# Design review: an antibody Fv against a phage portal protein

The starting design is an antibody Fv modelled against a largely helical surface of a phage portal protein. The target sequence may represent a single domain.

Target sequence: MVSGLKAFLKQNKKGEETKDVLLPSFEEPVKIRVLSAREADLINDRCFVNKPGRNGRQERVFDGVKYNREICIASIVVPDLNDKELQDSYGTMGASELFGTMFNWGESALILEAVTELSGINQTFQDKVDEAKN

Starting design: VH: QITLKESGPTLVKPTQTLTLTCTVSGFSVSDHEVNWIRQPPGKALEWLGVIWPFGLKFYNAAFMSRLTITKDNSKNQVVLTMNNMDPVDTATYYCARLFGLDDDEEFAYWGQGTLVTVSS VL: DIQMTQSPSSLSASVGDRVTITCKASQDINNHLAWYQQKPGKAPKLLIYDASSRATGVPDRFSGSGYGTDFTFTISSLQPEDIATYFCQQQREPSLTFGQGTKLEIK

Predicted structure:
């Protein structure tokens, strides 16, 4: 048994956790991975947009729809959303357009829930969804 | 056989809180989403909100300040709470599963609906 | 929210006619559009999902097409039992907004 500080050394860190999400539209499951807190923070930071406020000032507003999409896209390891043949089969260019066409909102929400559960960010994520609606 | 059934009061006074329960049979609310939708008499459908299997919730922004959707997986029930009811909230209320994410015969299942009248 | 605008709001046609109803989305929804049929006093019934795919058990005379913002629903040969109100619904993002409906009547 490894204990104390040595248990936290990089070589003793457990491997990346993944989860299969079975969607009825596909014969194979979508495979997602754990997002790190750093990755989630970077996605969060790029999901703020400036919008005109009521008094003409620019206001920094969180784009929850974009955040949800980017969390899912970053988490999917199978299928490879950057695969050109896959993108072409849906008539899309790039991972973002492919994701939006390949999955309806119900399917994307199932993926999203799985990512947040696997990554342990469920409560923080619901707060961001609620904030975006407000 | 998949069924959803709305239950709760059919008459509510203005300013009161509406509580409706959707009882689900034939699938688990821990596996599929349940939406609430309403239809005022003679008018279009209005989507109110949804609760997803692990508890993630989305609300229509127009109603968000007065809506709460919760669920009890052990009872297979989803509950809609809507505060500060007004006569304009008179409508038939439906619970529904809108996304066919498996090999079901139909992709959408709706309850029969319940008419809620808001009047003095 | 994404607004869905249907045309026309009402329509009269004869048995055997081709009927066309359109929906326009206020922003790009890819192909994530559903069409519903609702008869008086009943819950809506799904006919078309993902713009063009028929739900199980839906007759071949019902079809849909479109991508992006402009969508069309067609009944190729109107039958007496098709009297209903028809709604589109976008399923790209919440709120899952509905069109205002098209009331279809037989002449």
């Amino acid at each position: 048994m490894v204990s104390g500080l040595k248990a936290f050394l990089k070589q003793n860190k457990k491997g990346e956790e993944t989860k299969d999400v079975l969607l009825p539209s596909f014969e194979e499951p979508v495979k997602i991975r754990v997002l790190s807190a750093r990755e989630a923070d970077l996605i969060n930071d790029r999901c703020f947009v400036n919008k005109p406020g009521r008094n003409g000032r620019q206001e920094r507003v969180f784009d929850g729809v974009k955040y949800n999409r980017e969390i899912c896209i970053a988490s999917i390891v199978v299928p490879d959303l950057n695969d050109k043949e896959l993108q072409d089969s849906y008539g899309t260019m790039g991972a973002s357009e492919l994701f939006g066409t390949m999955f309806n909102w119900g399917e994307s929400a199932l993926i999203l829930e799985a990512v947040t559960e696997l990554s342990g960010i469920n409560q923080t994520f619901q707060d961001k969804v609620d904030e975006a609606k407000n | 056989q998949i069924t959803l059934k709305e239950s709760g009061p059919t008459l509510v006074k203005p300013t009161q809180t509406l509580t409706l329960t959707c009882t689900v049979s034939g699938f688990s609310v821990s596996d599929h989403e349940v939406n609430w939708i309403r239809q005022p008499p003679g008018k279009a459908l209005e989507w109110l909100g949804v609760i997803w299997p692990f508890g993630l919730k989305f609300y229509n922004a127009a109603f968000m300040s007065r809506l709460t959707i919760t669920k009890d997986n052990s009872k297979n029930q989803v509950v809609l709470t809507m505060n500060n009811m007004d006569p304009v909230d008179t409508a038939t209320y439906y619970c529904a599963r809108l996304f066919g994410l498996d090999d079901d015969e139909e992709f959408a299942y709706w309850g029969q609906g319940t008419l809620v009248t808001v009047s003095s | 929210d994404i607004q869905m605008t249907q045309s026309p709001s009402s329509l009269s046609a004869s048995v055997g006619d081709r009927v066309t109803i359109t929906c326009k989305a206020s922003q790009d929804i890819n192909n994530h559009l559903a069409w519903y049929q609702q008869k008086p006093g009943k819950a809506p019934k799904l006919l078309i999902y993902d713009a063009s795919s028929r739900a199980t058990g839906v007759p071949d005379r019902f079809s849909g097409s479109g991508y992006g913002t402009d969508f069309t629903f067609t009944i190729s040969s109107l039958q007496p039992e098709d009297i209903a109100t028809y709604f589109c619904q976008q399923q790209r993002e919440p709120s899952l907004t509905f069109g205002q409906g098209t009331k279809l009547e037989i002449k």

All structures here are computer models, and binding effects are predicted from them rather than measured. Binder residues carry H: (heavy chain) or L: (light chain), target residues have no prefix, and numbering is sequential along each chain.

CDR-H2 lies along the target helix bearing W105, L110 and E113, and reaches across to Q126, V129 and K133. Target W105 is surrounded by H:V50, H:W52, H:F58, H:F99, L:P94 and L:L96. CDR-H3 extends toward the loop residue P24, while CDR-L1 meets G100, T101 and N104. Each trial is built on, and compared with, the best design so far, called the incumbent.

## Trial 1: H:F54->N

Predicted binding is weaker with H:F54->N. The CDR-H2 phenylalanine lies against E113 and E117, and its backbone hydrogen-bonds to E113. The variant cannot be placed reliably, but a small polar amide probably covers the methylene groups of these glutamates poorly.

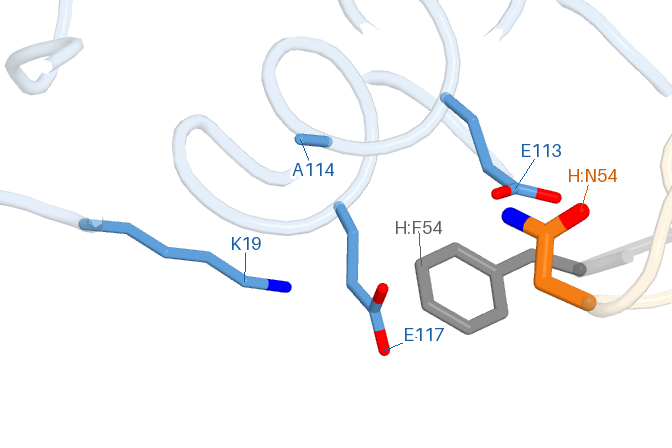
H:F54->N, with the old side chain in gray, the new one in orange, and target K19, E113, A114 and E117 in blue. In every panel, a dashed line is a polar contact in that particular model; the discussion ignores those that don't recur across predictions.

## Trial 2: H:F99->S

H:F99->S underperforms in silico. This CDR-H3 ring covers N104, W105 and G106, where a target loop becomes a helix. Serine is presumably too small to do the same, although its contacts are uncertain.

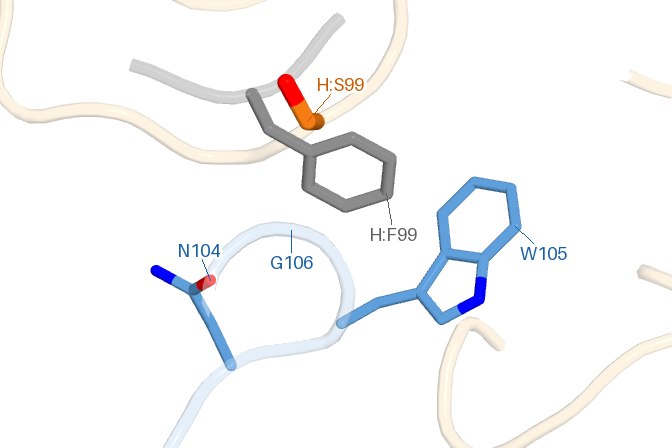
H:F99->S beside target N104, W105 and G106.

## Trial 3: H:W52->H + H:Y59->Q

Predicted affinity falls with H:W52->H + H:Y59->Q, both in CDR-H2. The tryptophan spans W105, G106, A109, L110 and E113, while the tyrosine backbone hydrogen-bonds to K133. Histidine may be too polar for that mostly nonpolar helix face, but the variant has no dependable model and neither substitution is tested alone.

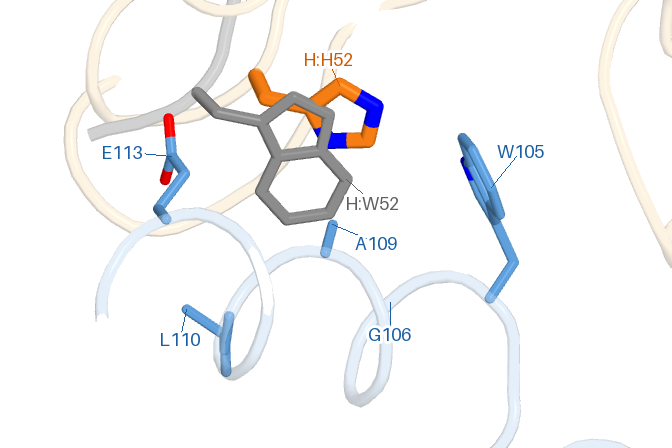
H:W52->H with target W105, G106, A109, L110 and E113.

## Trial 4: H:G55->K

The predicted effect of H:G55->K is negative. The glycine belongs to a stretch of CDR-H2 backbone that hydrogen-bonds to E113. Lysine could in principle pair with that glutamate, but no clear binding arrangement emerges. Adding a side chain may disturb the loop's shape.

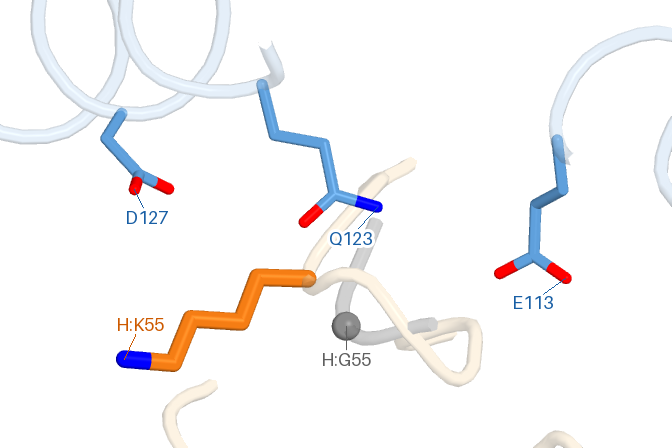
H:G55->K near target E113, Q123 and D127.

## Trial 5: L:H32->L

The L:H32->L variant is predicted to bind more weakly. The CDR-L1 histidine hydrogen-bonds to the backbone of G100 and F103 and touches T101 and N104. Leucine's position is unresolved, but its side chain cannot form those bonds, which likely explains the loss.

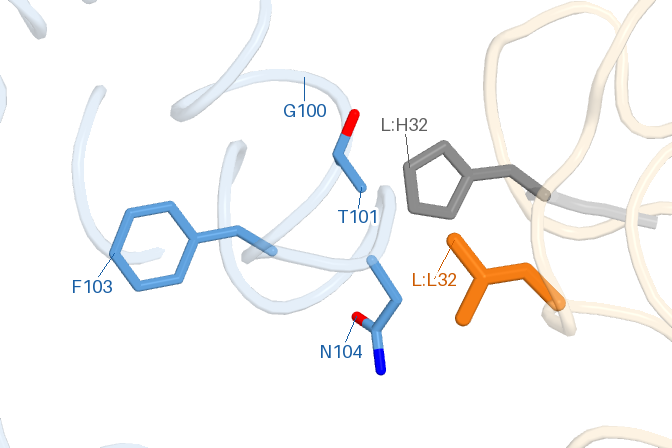
L:H32->L with target G100, T101, F103 and N104.

## Trial 6: H:F58->L

H:F58->L underperforms the incumbent in silico. The CDR-H2 phenylalanine bridges W105 and V129. Leucine remains hydrophobic but may lack the reach and flat face to meet both, an inference the variant's model is too uncertain to confirm.

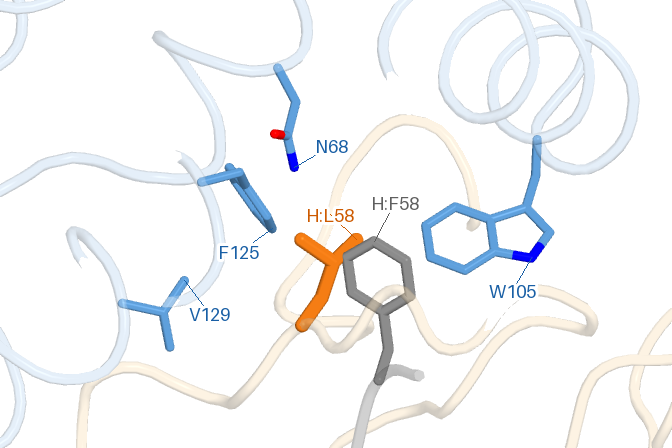
H:F58->L among target N68, W105, F125 and V129.

## Trial 7: H:G55->F + H:D103->N

Predicted binding is weaker for H:G55->F + H:D103->N, so the starting design remains the incumbent. The glycine backbone bonds to E113, whereas the CDR-H3 aspartate only grazes P24. Neither replacement can be located with confidence. A need for glycine would fit trial 4 too, but removing the aspartate's charge could also matter.

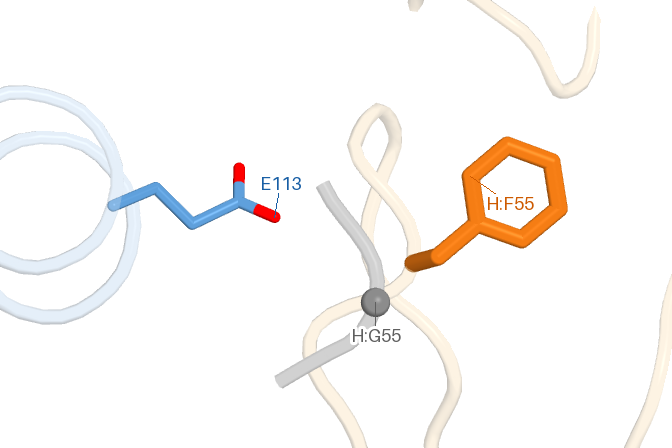
H:G55->F beside target E113.

## Trial 8: H:W52->F + L:N30->Y

H:W52->F + L:N30->Y outperforms the starting design in silico, and both substitutions are carried forward. The smaller H:F52 keeps contact with W105, A109, L110 and E113 but leaves G106. In CDR-L1, L:Y30 exchanges asparagine's hydrogen bond to T101 for packing against G100 and T101.

Elsewhere, L:Q91 gains packing and a hydrogen bond with N104, and H:F107 reaches P24. H:M64 loses contact with D130, H:F99 with W105, and L:Y67 its hydrogen bond to T101. Broader coverage by the tyrosine or a better fit of the phenylalanine could explain the gain, and this trial cannot separate them.

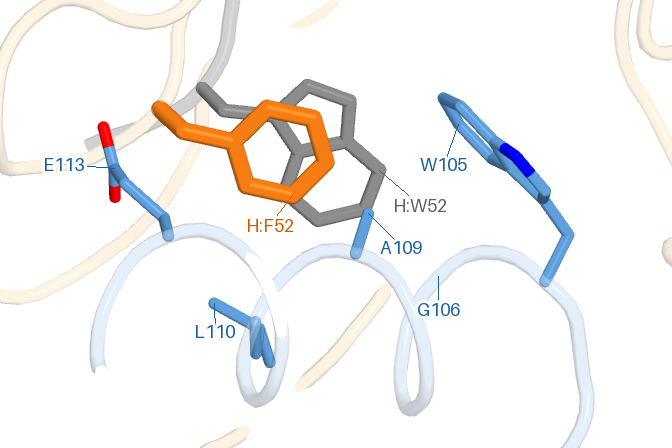
H:W52->F against target W105, G106, A109, L110 and E113.

## Trial 9: H:F58->V

Predicted affinity falls sharply with H:F58->V. In the incumbent, the ring rests against W105, while the variant has no reliable placement. Short, branched valine probably leaves this space underfilled. Together with trial 6, this suggests that hydrophobicity alone is insufficient here.

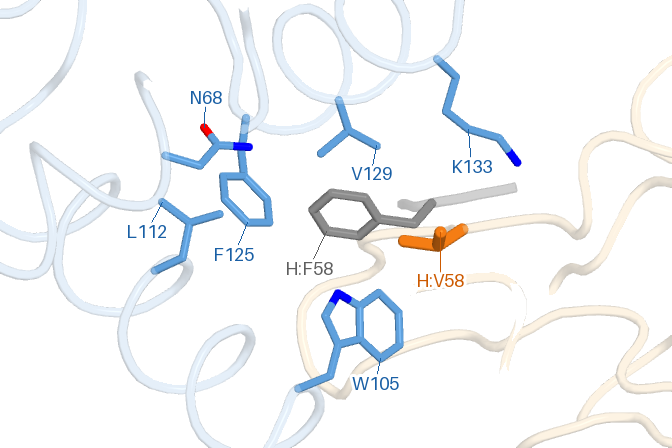
H:F58->V among target N68, W105, L112, F125, V129 and K133.

## Trial 10: H:F54->N

On the current incumbent, H:F54->N is predicted to bind far more weakly. The phenylalanine still lies over E113 and E117 with its backbone bonded to E113, and the asparagine's contacts are again undetermined. Lost nonpolar coverage is a plausible cause in both backgrounds.

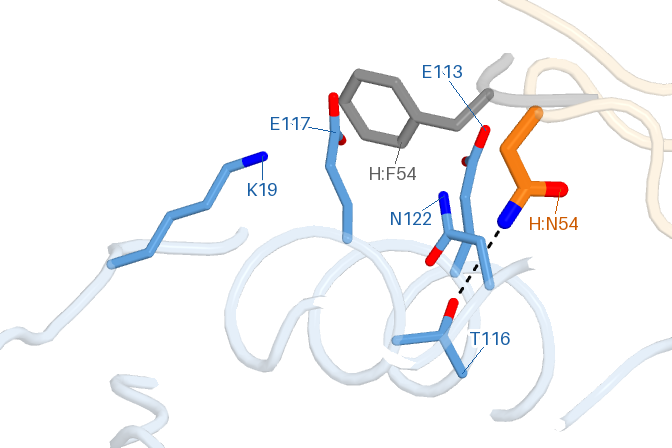
H:F54->N with target K19, E113, T116, E117 and N122.

## Trial 11: H:F52->H + L:R92->Y

The predicted effect of H:F52->H + L:R92->Y is strongly negative. H:F52 contacts W105, A109, L110 and E113, while L:R92 in CDR-L3 only brushes G100 and W105. The variant yields no trustworthy complex. As in trial 3, histidine may suit the helix face poorly, but the bulky tyrosine could be partly or wholly responsible.

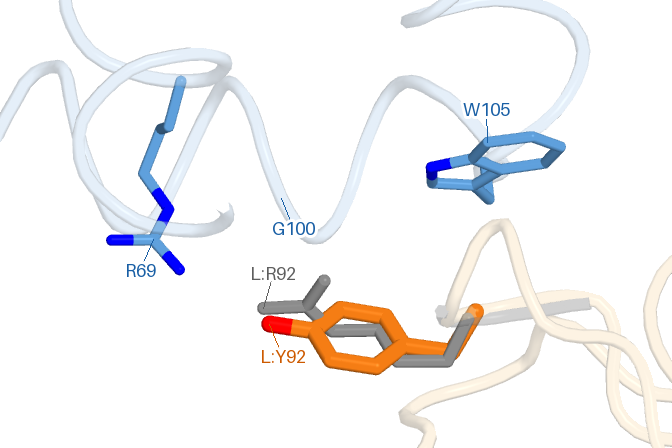
L:R92->Y, laid onto the earlier design's pose, with target R69, G100 and W105.

## Trial 12: H:V50->F

H:V50->F underperforms by a wide margin in silico. The valine, at the base of CDR-H2, touches W105 within a cluster of binder side chains. A phenyl ring probably overcrowds this pocket, though the modelling does not settle where it would lie.

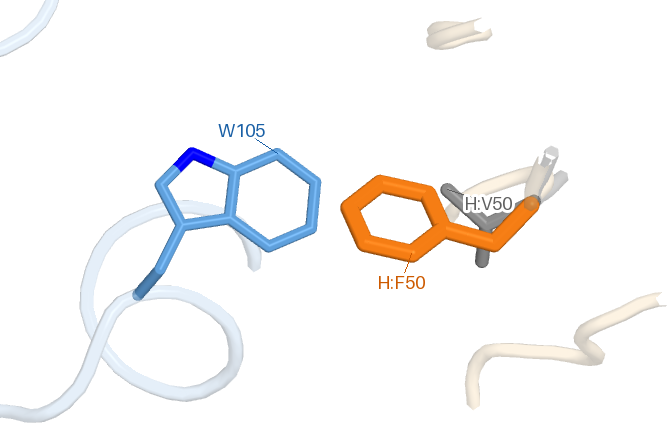
H:V50->F, laid onto the earlier design's pose, beside target W105.

## Trial 13: H:F54->L

Predicted affinity rises with H:F54->L, which joins the incumbent. Leucine preserves both the backbone hydrogen bond to E113 and the packing against E113 and E117. Nearby, H:F52 regains G106 and releases E113. H:M64 returns to D130 and H:F99 to W105, while H:F107 leaves P24 and L:Q91 loses its hydrogen bond to N104.

Set beside the asparagine trials, this suggests that the position needs a nonpolar side chain, though not necessarily a ring. The unchanged direct contacts do not explain leucine's advantage.

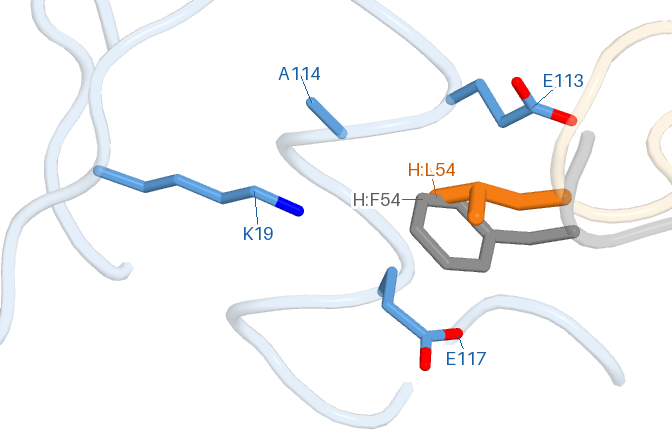
H:F54->L with target K19, E113, A114 and E117.

## Trial 14: H:G100->H

With H:G100->H, the design is predicted to bind much more tightly, and the substitution is kept. The CDR-H3 glycine scarcely reaches P24, whereas histidine sits against it. H:F99 also gains contact with N104, and H:L101 with E107 and L110. Hydrogen bonds from L:H32 to the T101 backbone and from L:Y67 to T101 are lost, though these come and go between models.

Aromatic rings often stack well on proline, so histidine may both add contact and settle the rest of CDR-H3 against the target.

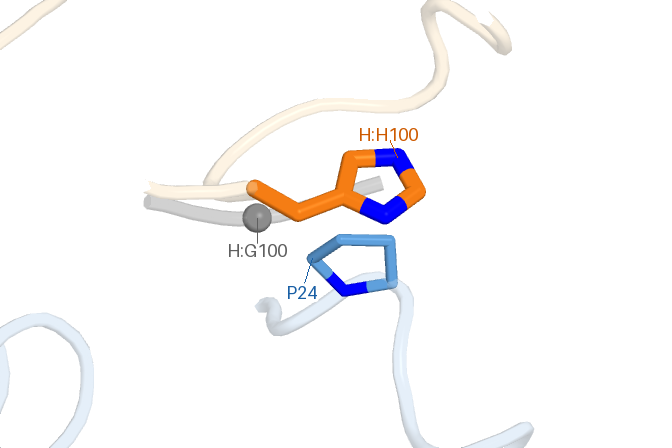
H:G100->H beside target P24.

## The final design: H:W52->F + H:F54->L + H:G100->H + L:N30->Y

The trial 14 variant ranks highest in the series. Its predicted binding is far stronger than that of the starting design, and its interface is modelled with confidence.

Final design: VH: QITLKESGPTLVKPTQTLTLTCTVSGFSVSDHEVNWIRQPPGKALEWLGVIFPLGLKFYNAAFMSRLTITKDNSKNQVVLTMNNMDPVDTATYYCARLFHLDDDEEFAYWGQGTLVTVSS VL: DIQMTQSPSSLSASVGDRVTITCKASQDIYNHLAWYQQKPGKAPKLLIYDASSRATGVPDRFSGSGYGTDFTFTISSLQPEDIATYFCQQQREPSLTFGQGTKLEIK

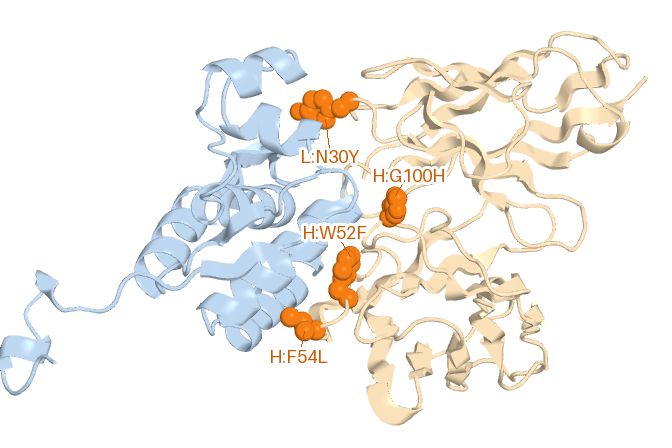
The whole final complex, with the target in pale blue, the binder in pale orange and the side chains that differ from the start as orange spheres.

## What this target wants from a binder

The predictions favor a fitted hydrophobic pocket around W105. It combines a small H:V50, aromatic rings at H:F52, H:F58 and H:F99, and nonpolar L:P94 and L:L96, with L:Q91 bonding backbone to backbone with W105. Enlarging H:V50 or shrinking H:F58 or H:F99 weakens predicted binding. Histidine in place of H:F52 is suspect, although it appears only alongside other substitutions.

Along the same helix, the models favor a CDR-H2 backbone that hydrogen-bonds to E113, with nonpolar H:L54 and glycine retained at H:G55. Despite the acidic surface, asparagine at the former and lysine at the latter are disfavored.

At the edges, the predictions favor a ring against P24, supplied by H:H100, and a side chain able to hydrogen-bond to the target backbone, supplied by L:H32, where leucine is best avoided. L:Y30 covers E97, G100 and T101, but its predicted benefit is shown only in combination with H:W52->F.